The target was a TNase-like domain-containing protein from the Cyanobacteriota/Melainabacteria group.

Target sequence: MKKFLIIVLTMFLNLSAFASERVQVTLSRIYDGDTIEVINEQNVKENIRLIGIDCFETKEIHRAYTQAYKNKMSIEEVTAKGVQQKKALVKLFETNNKKHLYLLRQGKDAYGRTLGIIYLGRLNINQYMLKSGNAMEYVYIKQ

Starting minibinder: QEEEEIEAFLASPSSERQRLYFLYLELLEQQGRPPPPDDPDDPHSFSPADVRDFLRELRELLRQQ

In silico complex, binder last:
Amino acid sequence: MKKFLIIVLTMFLNLSAFASERVQVTLSRIYDGDTIEVINEQNVKENIRLIGIDCFETKEIHRAYTQAYKNKMSIEEVTAKGVQQKKALVKLFETNNKKHLYLLRQGKDAYGRTLGIIYLGRLNINQYMLKSGNAMEYVYIKQ
Amino acid sequence: QEEEEIEAFLASPSSERQRLYFLYLELLEQQGRPPPPDDPDDPHSFSPADVRDFLRELRELLRQQ
């Protein structure tokens, strides 16, 4: 009895520590190639940062100039690429509008956005954007 | 006058804004400072207040030359 209870409890703790459950969500808005808004399972708007990827900025903000500097690009090239990357994400959602959308939460950033992976049916869109050349790889290093 | 400076910056061609911002980033790099904002997840915009702070800091960095 005690050994069986310990094994079952250990299995539940390990499953709980490993398992991140996908929840069905509804697309509300696309802000750019790596950031969307969904209506979550509690019927509340939630901002999702697509973890593991980065896109160029679509507007002339501080970071757009930093991207231009680091990549030896004009500011127009940066913002044009950002718009192109956003359009690729928009097109992906439009061509898959009959599929269910799922969110796998991976944490929160310092600004309260959900770091997440989004699935259109079985398609991991974070990986799709990266492998299709519509996003760059990003490794977040906490300071 | 500071408001006029902000308006002039915002009305300038994008190549001129980029030239000033690249000068700023170069001066920071010479001082071993990271460019702000450094976090790609930071939702920091480039408001008129941000432009004011940028122009003030650029002027100070140039004065130190």

All structures and binding outcomes here were computed predictions, not measurements.

The first mutant, F9W, enlarged a residue in the binder's first helix that had no steady contact with the target. Versus the starting sequence, it was predicted to bind worse. The tryptophan reached target Y65, but binder Y21 stopped packing against target H62, so the larger ring may have disturbed an existing fit.

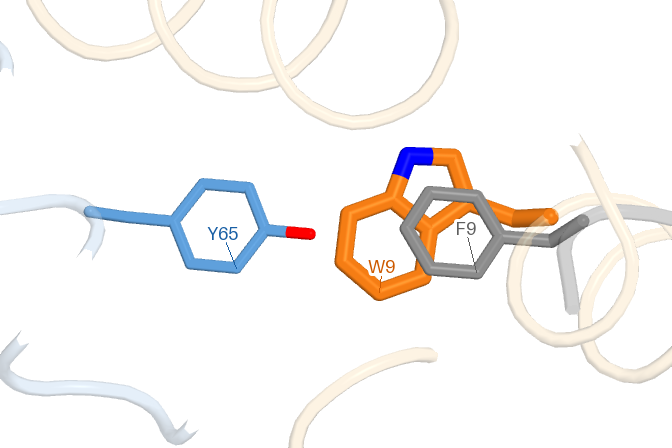
F9W beside target Y65, with the old side chain gray, the new one orange and the target's residues blue. Only one of the repeated predictions is pictured each time, with dashes for its possible hydrogen bonds; the text counts only contacts that most of the models share.

F46L changed a binder loop residue that rested against target H62 and Y65. The predicted verdict on binding was favorable, and this mutant became the parent sequence. Leucine kept both contacts, added target I61 and formed a backbone-to-backbone hydrogen bond with target E60. The smaller side chain probably let the loop settle closer.

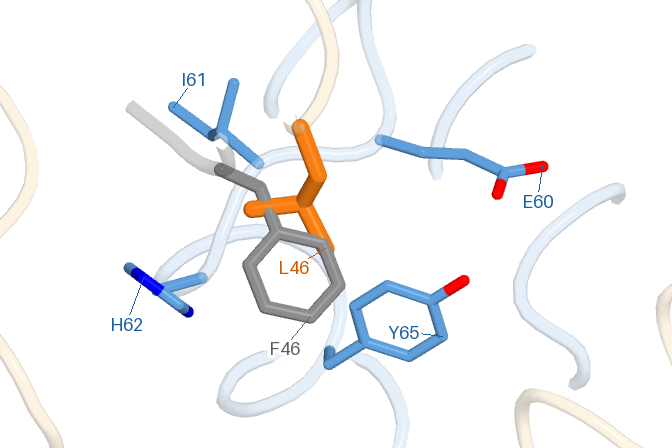
F46L with target E60, I61, H62 and Y65.

P37R replaced a loop proline that only grazed target H62 and Y111. The modelled binding was looser than the parent's. Arginine found no steady partner, the pose shifted, and binder P36 and D38 lost contacts around target I61 and H62. Proline's rigidity may have held those neighbors in place.

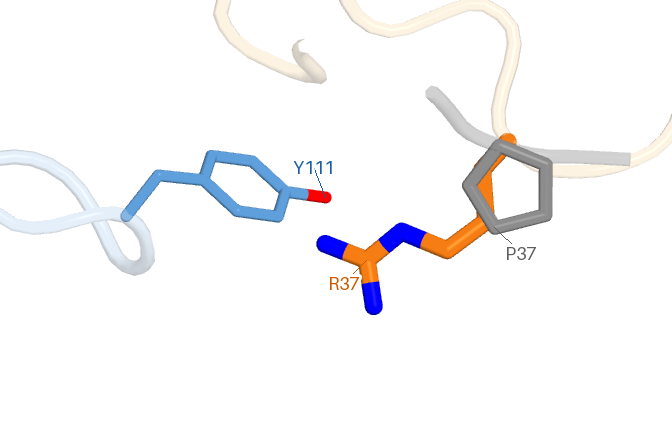
P37R near target Y111, with the old binder laid onto the new pose.

In the binder's second helix, S14R replaced a serine that hydrogen-bonded to target E76. Versus the parent sequence, it was predicted to bind worse. Arginine formed a salt bridge with target E60 and lay against I75 and E76, but the pose moved and binder Q18 lost its hydrogen bond to the backbone of target M73. Accommodating the long side chain apparently cost more than it gained.

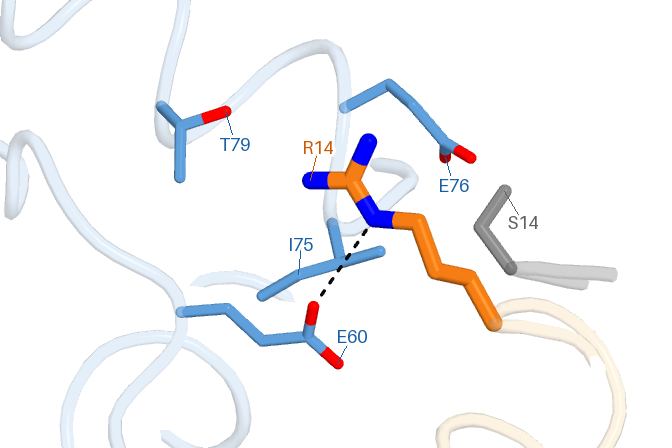
S14R with target E60, I75, E76 and T79.

F22L removed a second-helix ring that sat against target A68 and Y69. Here the computed verdict was strongly unfavorable. No reliable pose emerged, so I could only infer that leucine, although hydrophobic, was a poor replacement for the broad, flat ring.

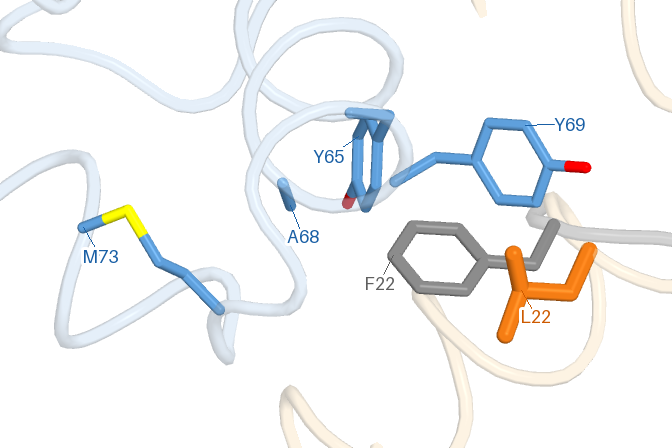
F22L with target Y65, A68, Y69 and M73.

Farther along that helix, E29Y replaced a glutamate that hydrogen-bonded to target Y69. The mutant was predicted to be tighter and became the parent sequence, with F46L retained. The new tyrosine and binder E26 both packed against target Y69, suggesting that covering this ring was worth more than the original hydrogen bond.

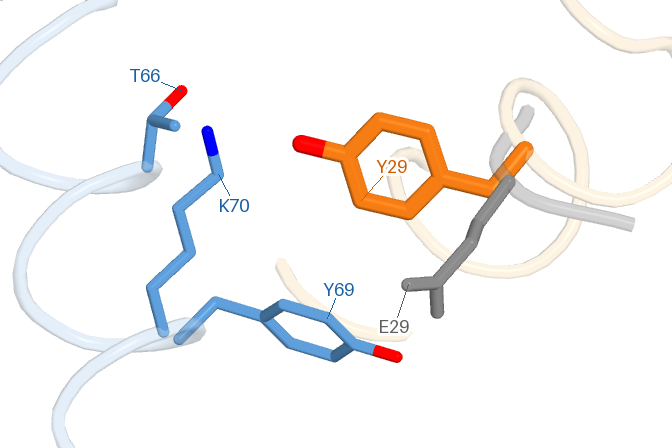
E29Y with target T66, Y69 and K70.

S14R was then tried on this parent, where the serine both touched and hydrogen-bonded to target E76. Predicted binding was worse than the parent's. The salt bridge to target E60 formed again, but binder E26 lost its packing with target Y69, as did binder P36 with target H62. The charge pair seemingly could not make up for losses elsewhere.

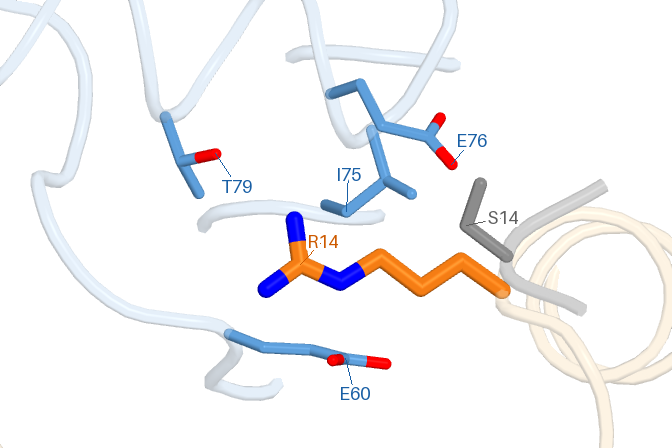
S14R in the E29Y background, with target E60, I75, E76 and T79.

The next mutant combined F22Y, at the ring contacting target A68 and Y69, with D38I, at a loop aspartate that touched target I61 and H62 and hydrogen-bonded to the backbone of H62 and R63. The predicted verdict was strongly unfavorable, with no dependable pose. The added hydroxyl may have fitted poorly, and isoleucine's side chain cannot hydrogen-bond, but neither effect was isolated.

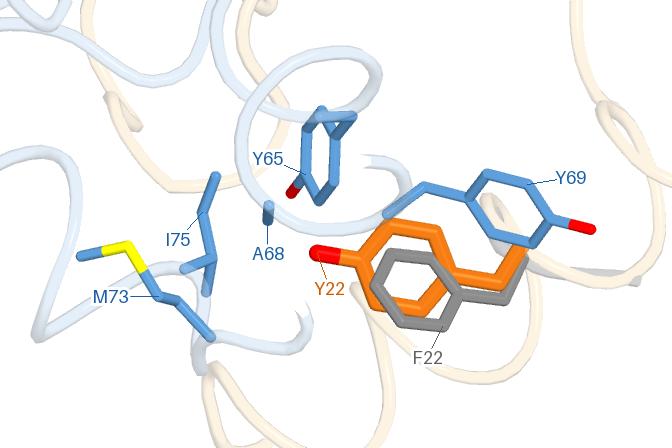
F22Y laid onto the parent's pose, with target Y65, A68, Y69, M73 and I75.

Y21F and F22S changed adjacent second-helix rings. Binder Y21 had packed against target H62 and Y65 and hydrogen-bonded to H62, while binder F22 covered target A68 and Y69. Modelled binding was far looser than the parent's. F21 kept the packing without the hydrogen bond, and S22 touched only Y69. Either loss could have mattered.

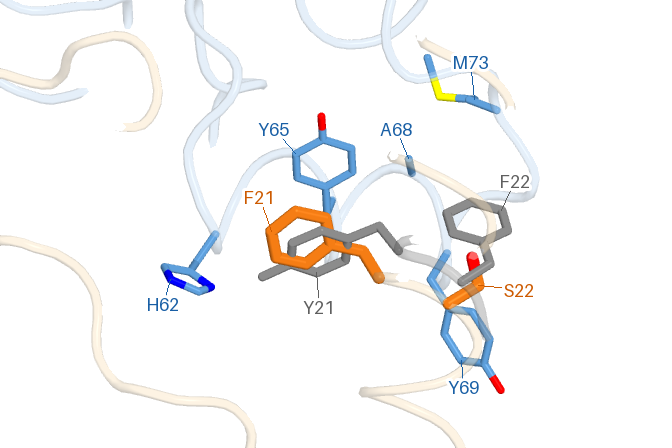
Y21F and F22S with target H62, Y65, A68, Y69 and M73.

P43Y replaced a loop proline that by then only brushed target K59. Versus the parent sequence, it was predicted to bind far worse, and the binder could not be placed with confidence. So faint a contact did not explain the drop, though proline may have been shaping the loop.

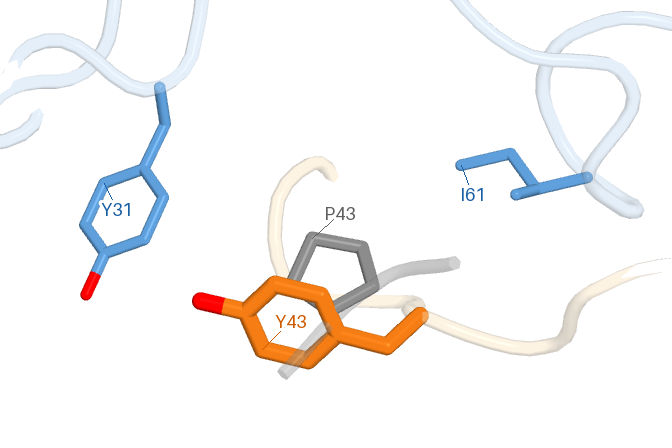
P43Y laid onto the parent's pose, with target Y31 and I61.

Q18P came paired with P40Q. Binder Q18, in the second helix, had hydrogen-bonded to the backbone of target M73 and I75 and touched S74 and I75, while the loop's P40 leaned on target Y111. The computed verdict was strongly unfavorable, and no trustworthy pose was found. Proline cannot donate those hydrogen bonds and tends to break helices, making Q18P a plausible but unproven cause.

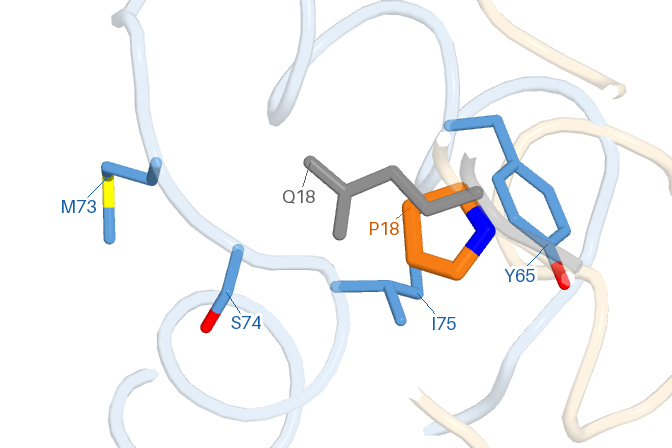
Q18P laid onto the parent's pose, with target Y65, M73, S74 and I75.

D50K reversed a charge in the binder's third helix, at a position in marginal contact with target H62. The mutant was expected to bind more loosely than the parent. Lysine stayed equally peripheral, while binder R17 and Q18 gained contacts with target Y65 and binder P36 lost target H62. Any effect was probably indirect.

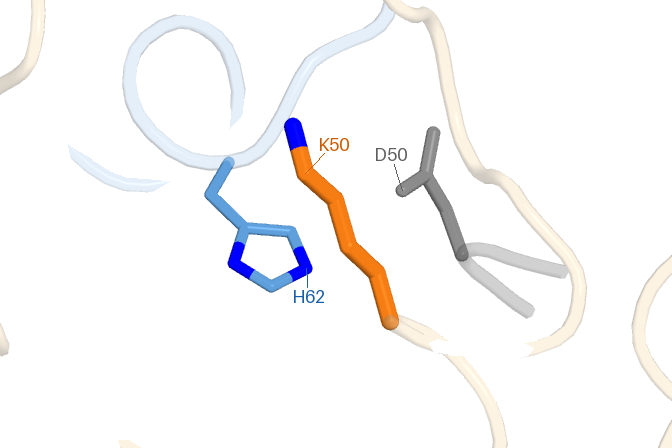
D50K with target H62.

H44G and S45R altered two loop residues that skimmed target K59 and I61, with the serine also near target E60. Versus the parent sequence, the pair was predicted to bind worse. Glycine kept its faint contacts and arginine merely grazed E60, without a salt bridge. The contacts offered little explanation, though glycine may have loosened the loop.

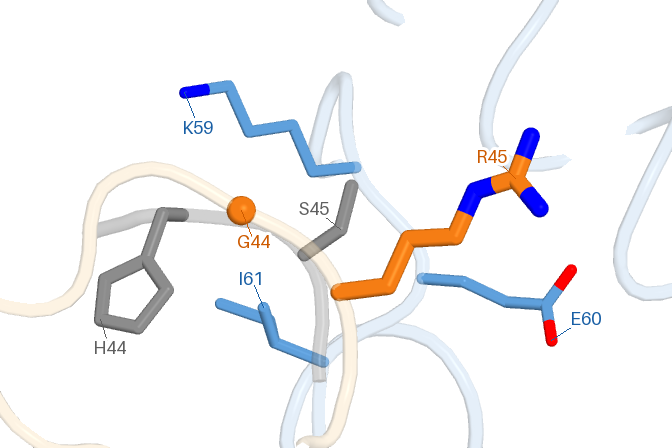
H44G and S45R with target K59, E60 and I61.

Y21T and E26W both fell in the second helix, where the tyrosine engaged target H62 and Y65 and the glutamate lay against target Y69. The predicted verdict was strongly unfavorable, leaving no reliable pose to inspect. Threonine was probably too short to replace the ring, but tryptophan's bulk could also have contributed.

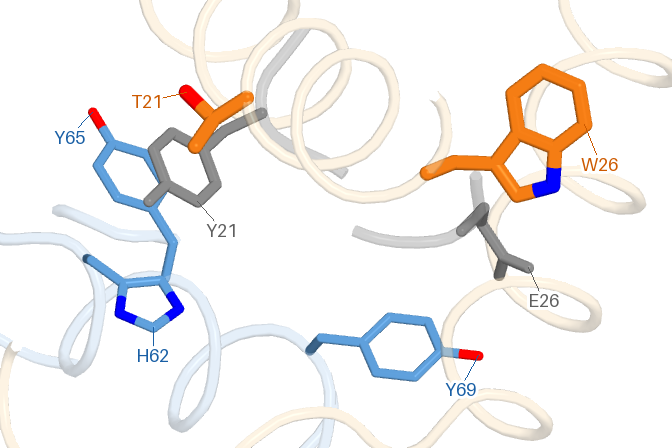
Y21T and E26W with target H62, Y65 and Y69.

S14D put an acid in place of the serine that hydrogen-bonded to target E76. Modelled binding was far looser than the parent's. Aspartate sat close to target E60 and E76, where like charges presumably repelled. Since arginine had also fared worse, this position seemed to suit a small, neutral hydrogen-bond donor.

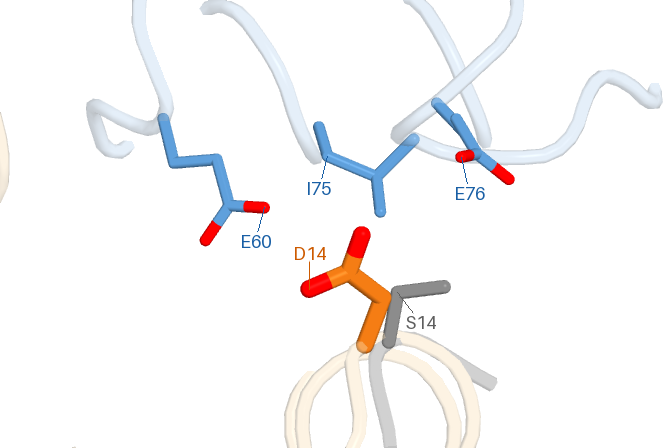
S14D with target E60, I75 and E76.

L20I, in the second helix, and P34S, in the loop, changed two residues without steady target contacts. Versus the parent sequence, the pair was predicted to bind better, and both were kept. Neither new residue engaged the target steadily, although binder P37 now rested against target Y111. A subtle adjustment of the fold may have helped, but neither substitution could be credited alone.

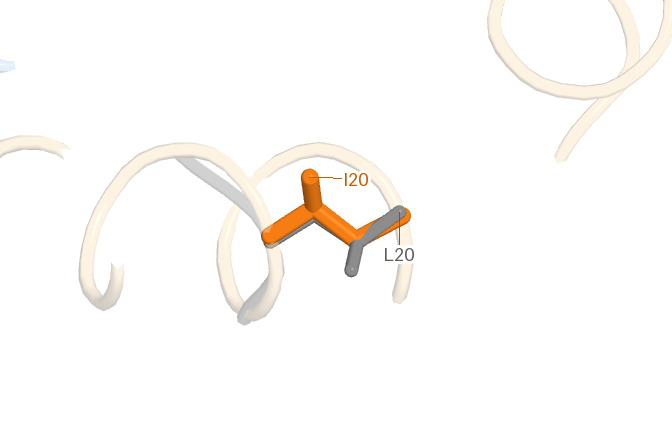
L20I, with no target residue close enough to be drawn.

P35R replaced a loop proline that lightly touched target T66. The computed verdict against the updated parent was strongly unfavorable. Arginine reached target H62, but binder P36 lost its contact there, and binder L46 and S14 lost packing against target Y65 and E76, respectively. The arginine may have displaced its neighbor and unsettled the loop.

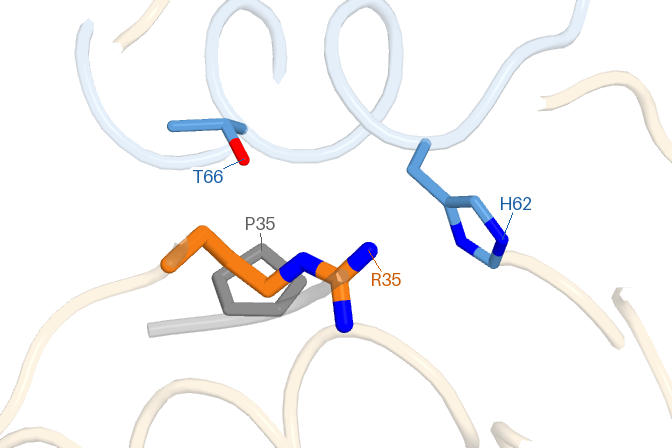
P35R with target H62 and T66.

The best design overall carried L20I, E29Y, P34S and F46L. It was predicted to bind far better than the starting sequence, with a confidently modelled interface.

Final sequence: QEEEEIEAFLASPSSERQRIYFLYLELLYQQGRSPPPDDPDDPHSLSPADVRDFLRELRELLRQQ

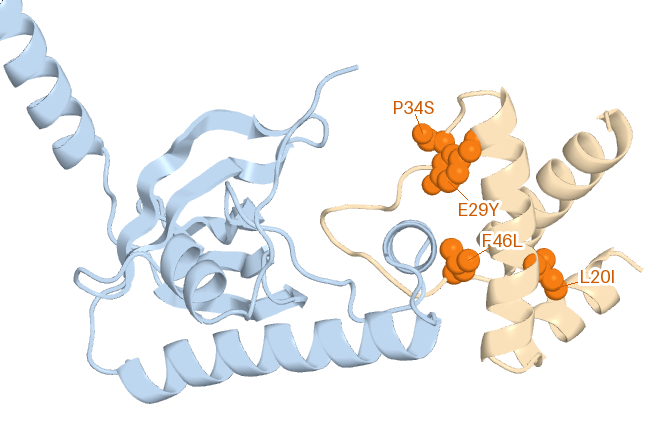
The final complex, with the target pale blue, the binder pale orange and the side chains changed by L20I, E29Y, P34S and F46L as orange spheres.

Against this target, the predictions favored a helix that covered target H62, Y65, A68 and Y69 with aromatic and hydrophobic side chains, here binder Y21, F22, L25 and Y29. Every mutant lacking F22 fared far worse, although only leucine was tested alone. Polar residues completed that face: a small, neutral S14 for target E76, a positive R17 for target E60, the amide of Q18 for the backbone of target M73 and I75, and E26 for target Y69.

In the binder's loop, the predictions favored leucine over phenylalanine at position 46, against target I61, H62 and Y65. The best design also kept D38 hydrogen-bonded to the target backbone, P36 against target H62, and P37 and P40 against target Y111. The changes to avoid were an acid or a long basic residue at binder position 14, tryptophan at 9, lysine at 50, and bulky replacements for the prolines at 35, 37 and 43. A new contact was generally a poor trade for predicted binding when it disturbed several existing ones.